Side-chain swaps in a nanobody designed against a Lokiarchaeota protein

The target was the pyridoxamine 5'-phosphate oxidase N-terminal domain-containing protein from Candidatus Lokiarchaeota.

Target sequence: MKLEEVYEFMENLEIVSMATVEGNQPHVRIMALITHNNNYWCCTIASRPKMQQFKANDKFEFCSIIRKDESLGSIRACGKAKIIEDFEVKEELSKVIPFFSGYWEDYSDPKFGLILLDIDKIEVQSPYDKKFYTFKIK

Starting nanobody, numbered sequentially along the chain: QVQLQESGGGLVQAGGSLRLSCAASGSKGLVVLMGWYRQAPGKQRELVAVIRNKIAEYADSVKGRFTISRDNAKNTVYLQMDSLRPEDTAVYYCNAEILDEGLELYWGQGTQVTVSS

Predicted starting complex, target first:
């Protein structure tokens, strides 16, 4: 399985199960995964507990089922979350987040939390052969 | 509140075409999945087509004749129905799965499609 094929599966995810940490306690919830400019992002209302969790401990992992025809596999990605404060970046992402206007008036809204997911590693169970593959991205 | 509004139904001759549309209004979150179901008189509601992101799935009975698509900017799903047959006669319902704080499923009220021979 090639890394390019993994990125193709990643592009077709719309939601993922995203893990964060609060002290010794893991927390998991469903979040939208945004692909833009060869990067992966998520967003949230800035007052949500998950934002504070990212601030206190930037480690994340997300997972999802992946599908090819009738066969299933899985994908897991881990790395470090970077909270984005740069208004130029927030403006650009506000234009590509399809649900943006439902939550925020514009990119400068203080309630708009934007997170860059800096992926270090991807682990895949291929839906083609059911084998496990590990890709170190750094 | 979230509302789904179908349109584009009607009467058409066999071999003809119709384009259904369904717009989701009042939603805040990500529309994860949209789909079309149909129910003929005396039958159970059955899946016609569903689209998640850019991946579409179809019932065997409509493959090659129907095409589902969506416009994410308008939260609108379309069903292009070609080569229509009398057995396609039904009330067509759209649905949507929307992620806000959680995942919720919403249904439209339906639109009638009647195919005459």
């Amino acid at each position: 399985m090639k890394l390019e094929e993994v990125y193709e599966f990643m592009e077709n995810l719309e939601i993922v199960s995203m893990a964060t940490v609060e002290g010794n306690q893991p927390h998991v919830r469903i979040m939208a995964l945004i692909t833009h400019n060869n990067n992966y992002w998520c967003c949230t209302i800035a007052s949500r507990p998950k934002m504070q969790q990212f601030k206190a401990n930037d480690k994340f992992e997300f997972c999802s089922i992946i599908r090819k025809d009738e066969s299933l596999g899985s994908i897991r990605a881990c790395g470090k979350a970077k909270i984005i404060e740069d208004f130029e970046v927030k403006e650009e992402l506000s234009k590509v987040i399809p649900f943006f206007s439902g939550y925020w008036e514009d990119y400068s809204d203080p309630k708009f939390g934007l997170i860059l997911l800096d992926i270090d590693k991807i682990e895949v169970q291929s839906p083609y052969d059911k084998k496990f593959y590990t890709f170190k991205i750094k | 509140q979230v509302q789904l509004q179908e349109s584009g139904g009607g009467l058409v001759q066999a071999g003809g075409s119709l384009r259904l549309s369904c717009a989701a209004s009042g939603s805040k979150g990500l529309v994860v999945l949209m789909g079309w179901y149909r129910q003929a008189p005396g039958k159970q509601r059955e899946l016609v087509a569903v689209i998640r992101n850019k991946i579409a799935e179809y019932a065997d009975s409509v493959k090659g004749r129907f095409t589902i698509s969506r416009d994410n900017a308008k939260n609108t799903v379309y069903l292009q129905m070609d080569s229509l047959r009398p057995e396609d006669t039904a009330v067509y319902y759209c649905n949507a799965e929307i992620l806000d704080e959680g995942l919720e499923l919403y249904w439209g009220q339906g639109t009638q499609v009647t195919v005459s021979s």

Nothing was measured in a laboratory, and all structures and effects were computational predictions.

The first trial introduced Val31Phe/Asp100Leu into the starting nanobody, which served as the reference, and the predicted effect was strongly negative. In the reference, Val31 of CDR1 grazed target Glu14, while Asp100 of CDR3 lay against target Tyr103 and hydrogen-bonded to it. Leucine cannot form that side-chain bond, which may have contributed, but the variant could not be placed reliably on the target.

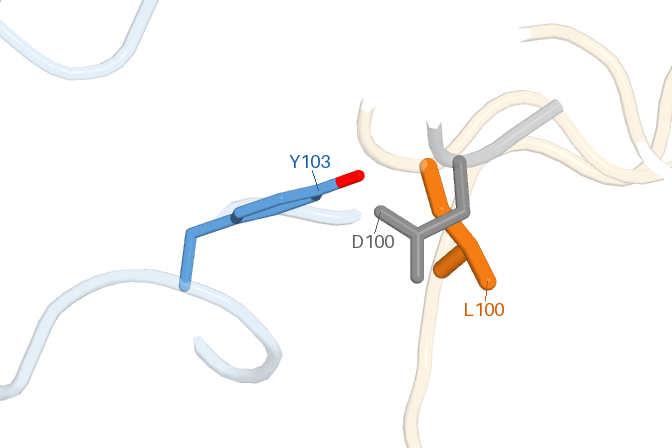
Asp100Leu beside target Tyr103, with the old side chain in gray, the new one in orange and the target residue in blue. These views use one predicted model apiece and draw its polar contacts as dashes; the description keeps to bonds found in a majority of the models.

Gly29Leu/Asp100Met was expected to hurt. Leu29 reached target Gly102 and Tyr103, and binder Leu99 gained a backbone hydrogen bond to that tyrosine. However, Met100 made no lasting contact, binder Lys28 left target Gly102 and Tyr103, and binder Leu30 left target Glu14. The new leucine seemed to displace its neighbor more than extend the interface.

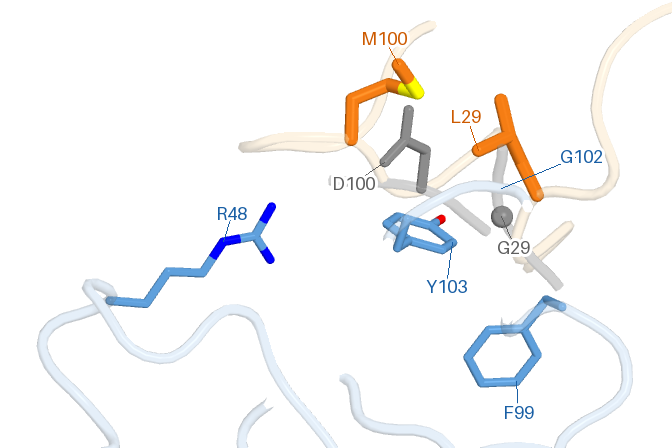
Gly29Leu/Asp100Met with target Arg48, Phe99, Gly102 and Tyr103.

For Gly29Ile/Val31Tyr, the predicted effect was large and negative. Both original CDR1 residues made only glancing contact, Gly29 with target Phe99 and Tyr103 and Val31 with target Glu14. No dependable complex emerged, so the contacts did not explain the result, although the added bulk may have altered the loop's shape.

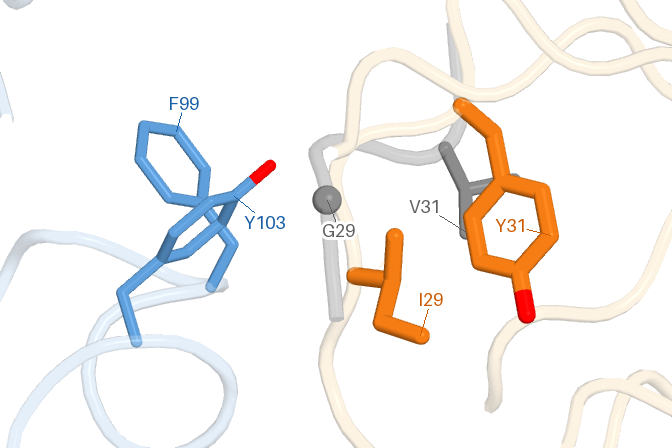
Gly29Ile/Val31Tyr with target Phe99 and Tyr103.

Asn53Tyr/Leu99Ile was expected to hurt greatly. Asn53 in CDR2 had rested against target Glu14 and hydrogen-bonded to it through the backbone, while Leu99 in CDR3 covered target Ile30. A large ring or a differently branched side chain could have disturbed these fits, but the variant's position was too uncertain to tell.

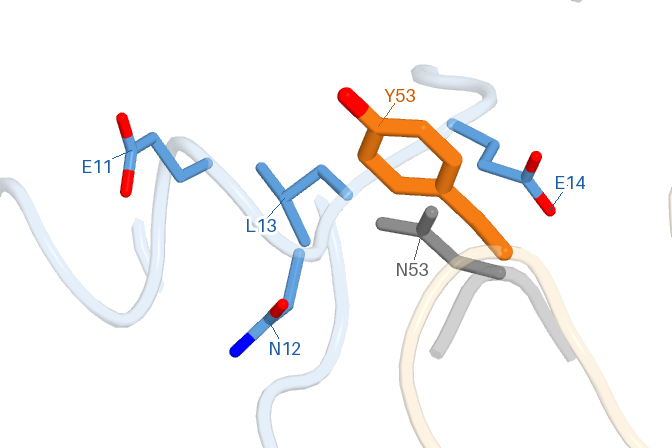
Asn53Tyr overlaid on the reference pose, with target Glu11, Asn12, Leu13 and Glu14.

The next trial, Lys28Trp/Val32Phe, had a strongly negative predicted effect. Binder Lys28 had lain along target Gly102 and Tyr103, and binder Val32 against target Ile15. With aromatic rings at both positions, no clear binding mode was found, possibly because one or both lacked room.

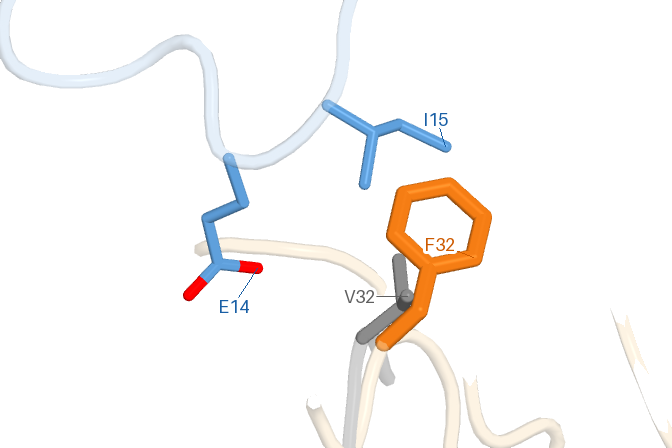
Val32Phe with target Glu14 and Ile15.

With Leu30Asn/Ala56Ser/Glu101Asp, the predicted effect was negative. Binder Leu30 had contacted target Glu14 and Phe99, whereas Asn30 kept only the phenylalanine. Asp101 preserved the CDR3 salt bridge to target Arg48, and CDR2 position 56 made no stable contact before or after. Reduced packing at position 30 was a plausible cause, though it was not isolated.

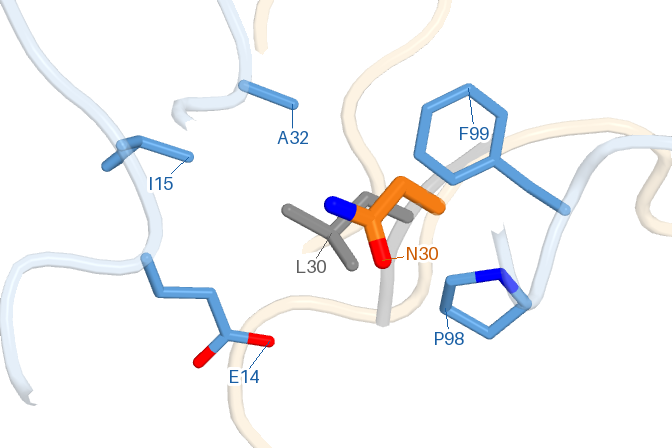
Leu30Asn with target Glu14, Ile15, Ala32, Pro98 and Phe99.

Lys28Asp/Val31Ile was expected to hurt severely. A short acid replaced the long basic chain that had lain on target Gly102 and Tyr103, and the valine near target Glu14 grew by one carbon. The variant had no trustworthy placement. Aspartate probably could not supply lysine's packing, although crowding at binder position 31 was also possible.

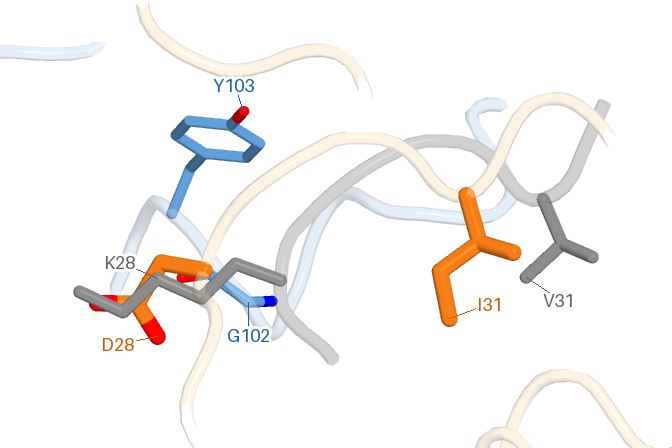
Lys28Asp/Val31Ile with target Gly102 and Tyr103.

Gly29Leu/Leu30Ala/Glu101Gln had a large negative predicted effect. Alanine removed most of the side chain that had met target Glu14 and Phe99, and glutamine removed the charge paired with target Arg48. The complex became ill defined. Because an earlier Leu29 variant had still docked, these two losses likely added to the damage.

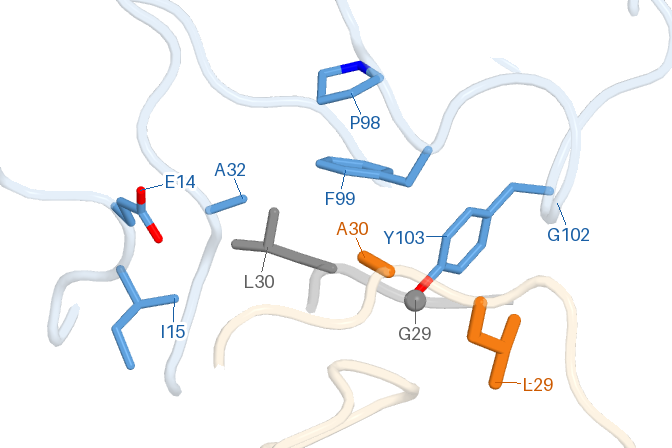
Gly29Leu/Leu30Ala with target residues including Glu14, Phe99, Gly102 and Tyr103.

The pair Gly29Ile/Arg52Lys was expected to hurt greatly. Binder Gly29 had only brushed target Phe99 and Tyr103, as Arg52 in CDR2 had target Glu14, and the variant could not be positioned with confidence. Such light contacts explained little, but both Ile29 variants fared alike, suggesting that the loop tolerated this branched residue poorly.

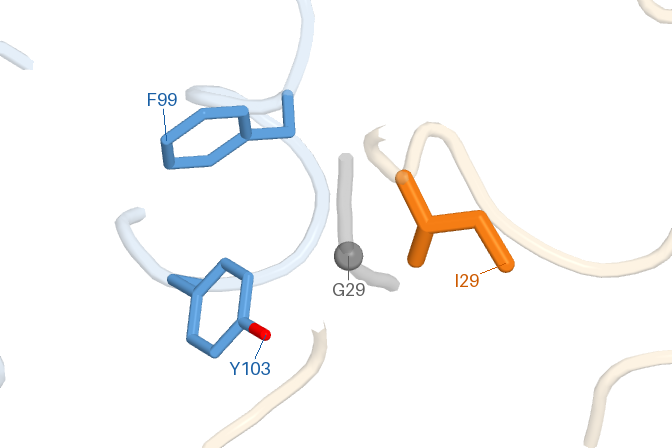
Gly29Ile with target Phe99 and Tyr103.

For Lys28Pro/Leu30Lys, the predicted effect was negative. Pro28 still lay against target Gly102 and Tyr103, and Lys30 kept leucine's contacts with target Glu14 and Phe99 while adding a salt bridge to the glutamate. The contacts thus did not account for the decline. Proline's constrained backbone or the cost of partly burying a charge may have outweighed the new bridge.

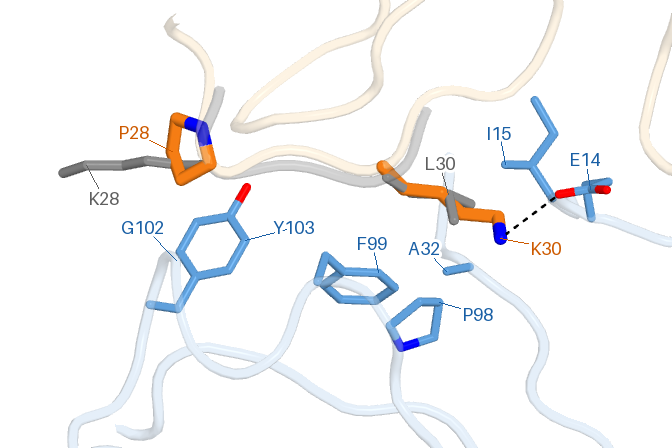
Lys28Pro/Leu30Lys with target residues including Glu14, Phe99, Gly102 and Tyr103.

Lys28Arg/Leu30Phe/Val32Ala had an essentially neutral predicted effect. Arg28 retained the contacts with target Gly102 and Tyr103, and binder Ala32 still met target Ile15. Phe30 extended beyond target Glu14 and Phe99 to target Ile15, Ala32 and Pro98, and binder Leu99 also reached target Ala32. However, binder Asp60 came close to target Glu70, and their repulsion may have offset the broader packing. The starting design remained the reference.

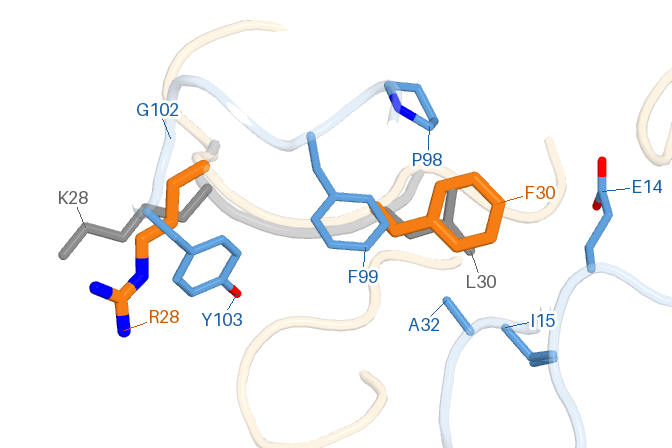
Lys28Arg/Leu30Phe with target Glu14, Ile15, Ala32, Pro98, Phe99, Gly102 and Tyr103.

Leu30Asp/Val32Lys was expected to hurt severely. Two hydrophobic CDR1 residues became charged, and no reliable arrangement of the complex was obtained. In the reference geometry, Asp30 would face the like charge of target Glu14, and Lys32 would meet the nonpolar target Ile15. Either mismatch could have been responsible.

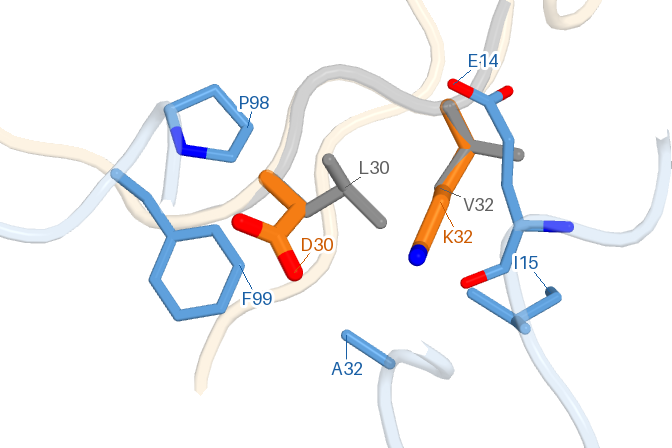
Leu30Asp/Val32Lys overlaid on the reference pose, with target Glu14, Ile15, Ala32, Pro98 and Phe99.

In the trial of Gly29Tyr/Val32Lys, the predicted effect was strongly negative. A bulky ring replaced the glycine near target Phe99 and Tyr103, and lysine again replaced the valine on target Ile15. The binding mode was unresolved, consistent with a long, charged residue being unsuitable at binder position 32, though the tyrosine may have mattered as much.

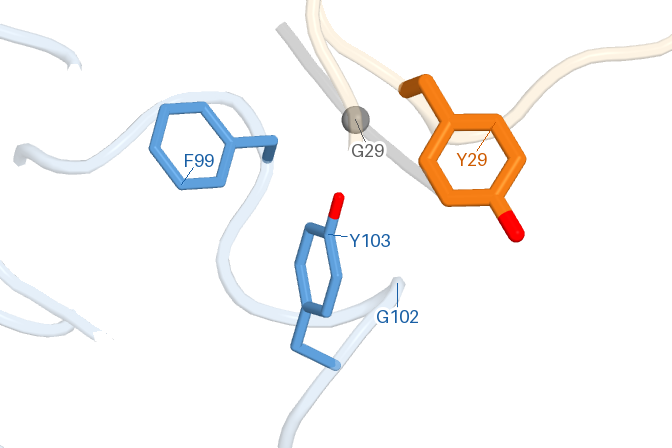
Gly29Tyr with target Phe99, Gly102 and Tyr103.

Lys28Arg/Val32Ser/Glu57Asp was expected to help, and this variant became the reference. Arg28 occupied lysine's place on target Gly102 and Tyr103, while Ser32 exchanged valine's contact with target Ile15 for a hydrogen bond to target Glu14. Binder Arg52 settled against the same glutamate, and binder Leu103 reached target Ile15. CDR2 position 57 had no persistent contact with either side chain. The small serine may have let its neighbors approach more closely, but the swaps were not separated.

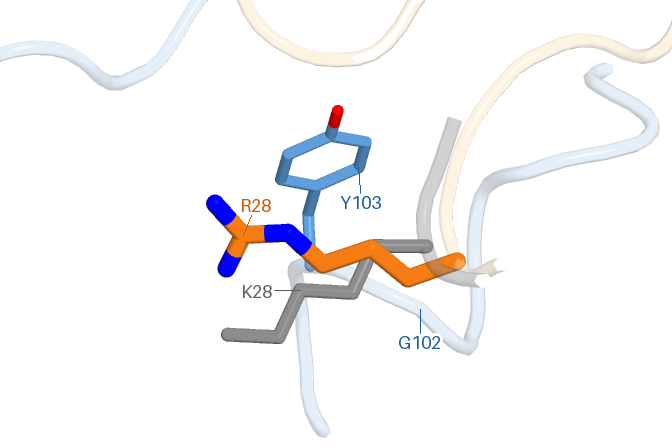
Lys28Arg with target Gly102 and Tyr103.

On that background, Leu30His/Asn53Gly had a positive predicted effect and was carried forward. Leu30 had by then contacted only target Phe99. His30 lay against target Glu14, Ala32 and Phe99 and hydrogen-bonded to both the backbone and side chain of the glutamate, so a polar ring appeared to suit this mixed surface. Gly53 kept the backbone bond to target Glu14 but gave up asparagine's packing there and its bond to target Asn12, which the backbone of binder Lys54 now engaged. Binder Ser32 traded its hydrogen bond for contact with target Ile15, and binder Asp57 came near the like-charged target Asp69. Neither swap could be credited alone.

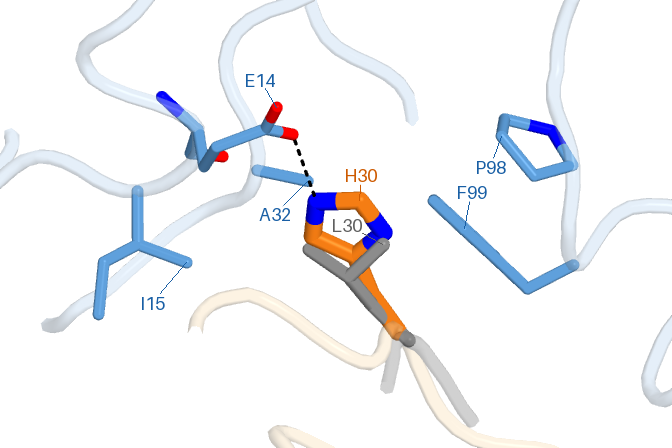
Leu30His with target Glu14, Ile15, Ala32, Pro98 and Phe99.

Gly29Ser/Glu97Arg was expected to hurt greatly relative to the new reference. Gly29 had skimmed target Phe99 and Tyr103, and Glu97 in CDR3 had scarcely reached target Ile15, so lost contacts did little to explain why the variant had no convincing placement. Reduced backbone freedom or the charge reversal may have changed the loop conformations.

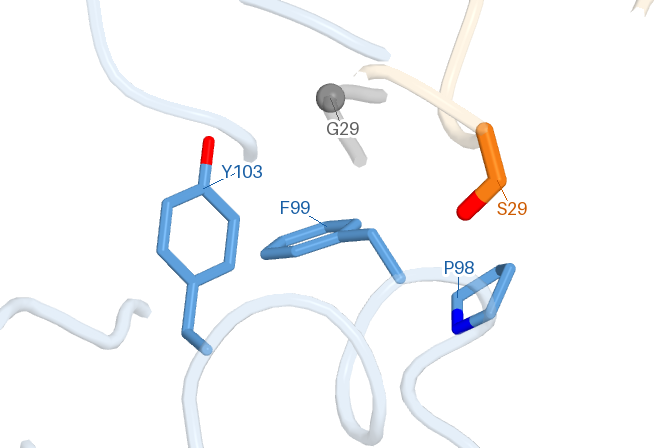
Gly29Ser overlaid on the reference pose, with target Pro98, Phe99 and Tyr103.

For Leu33Ala/Asp57Glu, the predicted effect was positive, and both swaps entered the reference. CDR1 position 33 made no sustained contact as leucine or alanine. The restored Glu57 only grazed target Arg67 and Asp69, without aspartate's close approach of like charges. Relief of that repulsion was a reasonable explanation, although Ala33 may have acted indirectly.

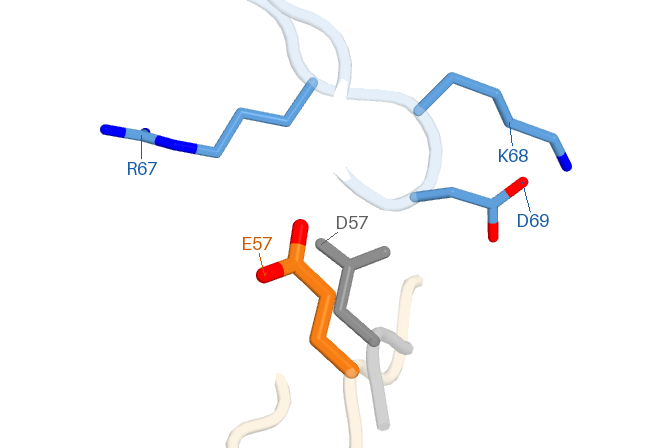
Asp57Glu with target Arg67, Lys68 and Asp69.

Arg28Leu/Gly53Ser/Glu101Ile had a strongly negative predicted effect and was not retained. The swaps shortened the side chain on target Gly102 and Tyr103, added one where the binder backbone bonded to target Glu14, and removed the partner of target Arg48. The variant could not be docked reliably. Loss of the salt bridge was a likely contributor, as in the Gln101 variant.

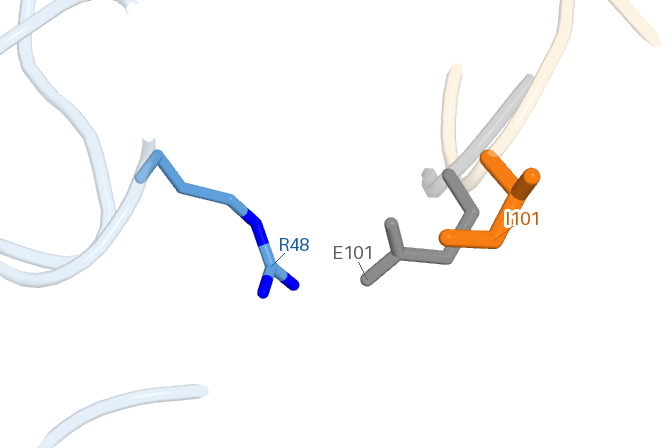
Glu101Ile overlaid on the reference pose, with target Arg48.

The best design overall carried Lys28Arg/Leu30His/Val32Ser/Leu33Ala/Asn53Gly. Its predicted improvement over the start was large, and its interface was modelled with confidence.

Final sequence: QVQLQESGGGLVQAGGSLRLSCAASGSRGHVSAMGWYRQAPGKQRELVAVIRGKIAEYADSVKGRFTISRDNAKNTVYLQMDSLRPEDTAVYYCNAEILDEGLELYWGQGTQVTVSS

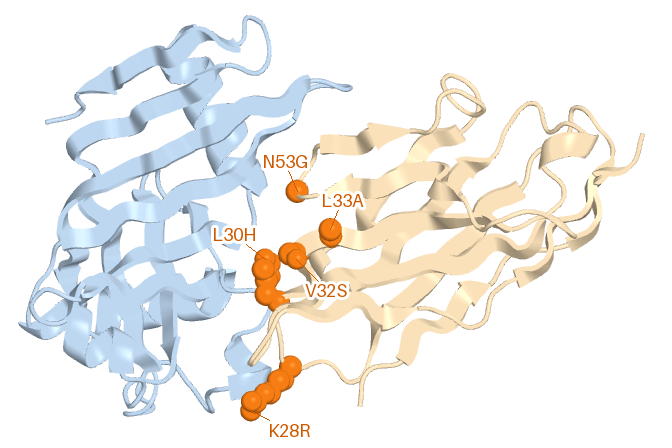
The whole final complex, with the target in pale blue, the binder in pale orange and side chains that differ from the start as orange spheres.

The predictions favored a binder that surrounded target Glu14 with hydrogen bonds and covered the nonpolar surface beside it, although no swap was tested alone. In CDR1, this meant a polar ring, histidine, at position 30, a small residue at 32 against target Ile15, and a long basic side chain at 28 along target Gly102 and Tyr103. In CDR2, Arg52 and the Gly53 backbone met target Glu14, while Ile55 and the Lys54 backbone met target Asn12. The favored CDR3 was unchanged, with Leu99 and Leu103 on target Ile15 and Ile30, Asp100 bonded to target Tyr103, and Glu101 paired with target Arg48.

The predictions disfavored binders that replaced Gly29, enlarged Val31, put a bulky or charged residue at position 32, placed a charge at 30, or lost the acid at 100 or 101. They also suggested keeping binder acids from closely approaching target Asp69 and Glu70.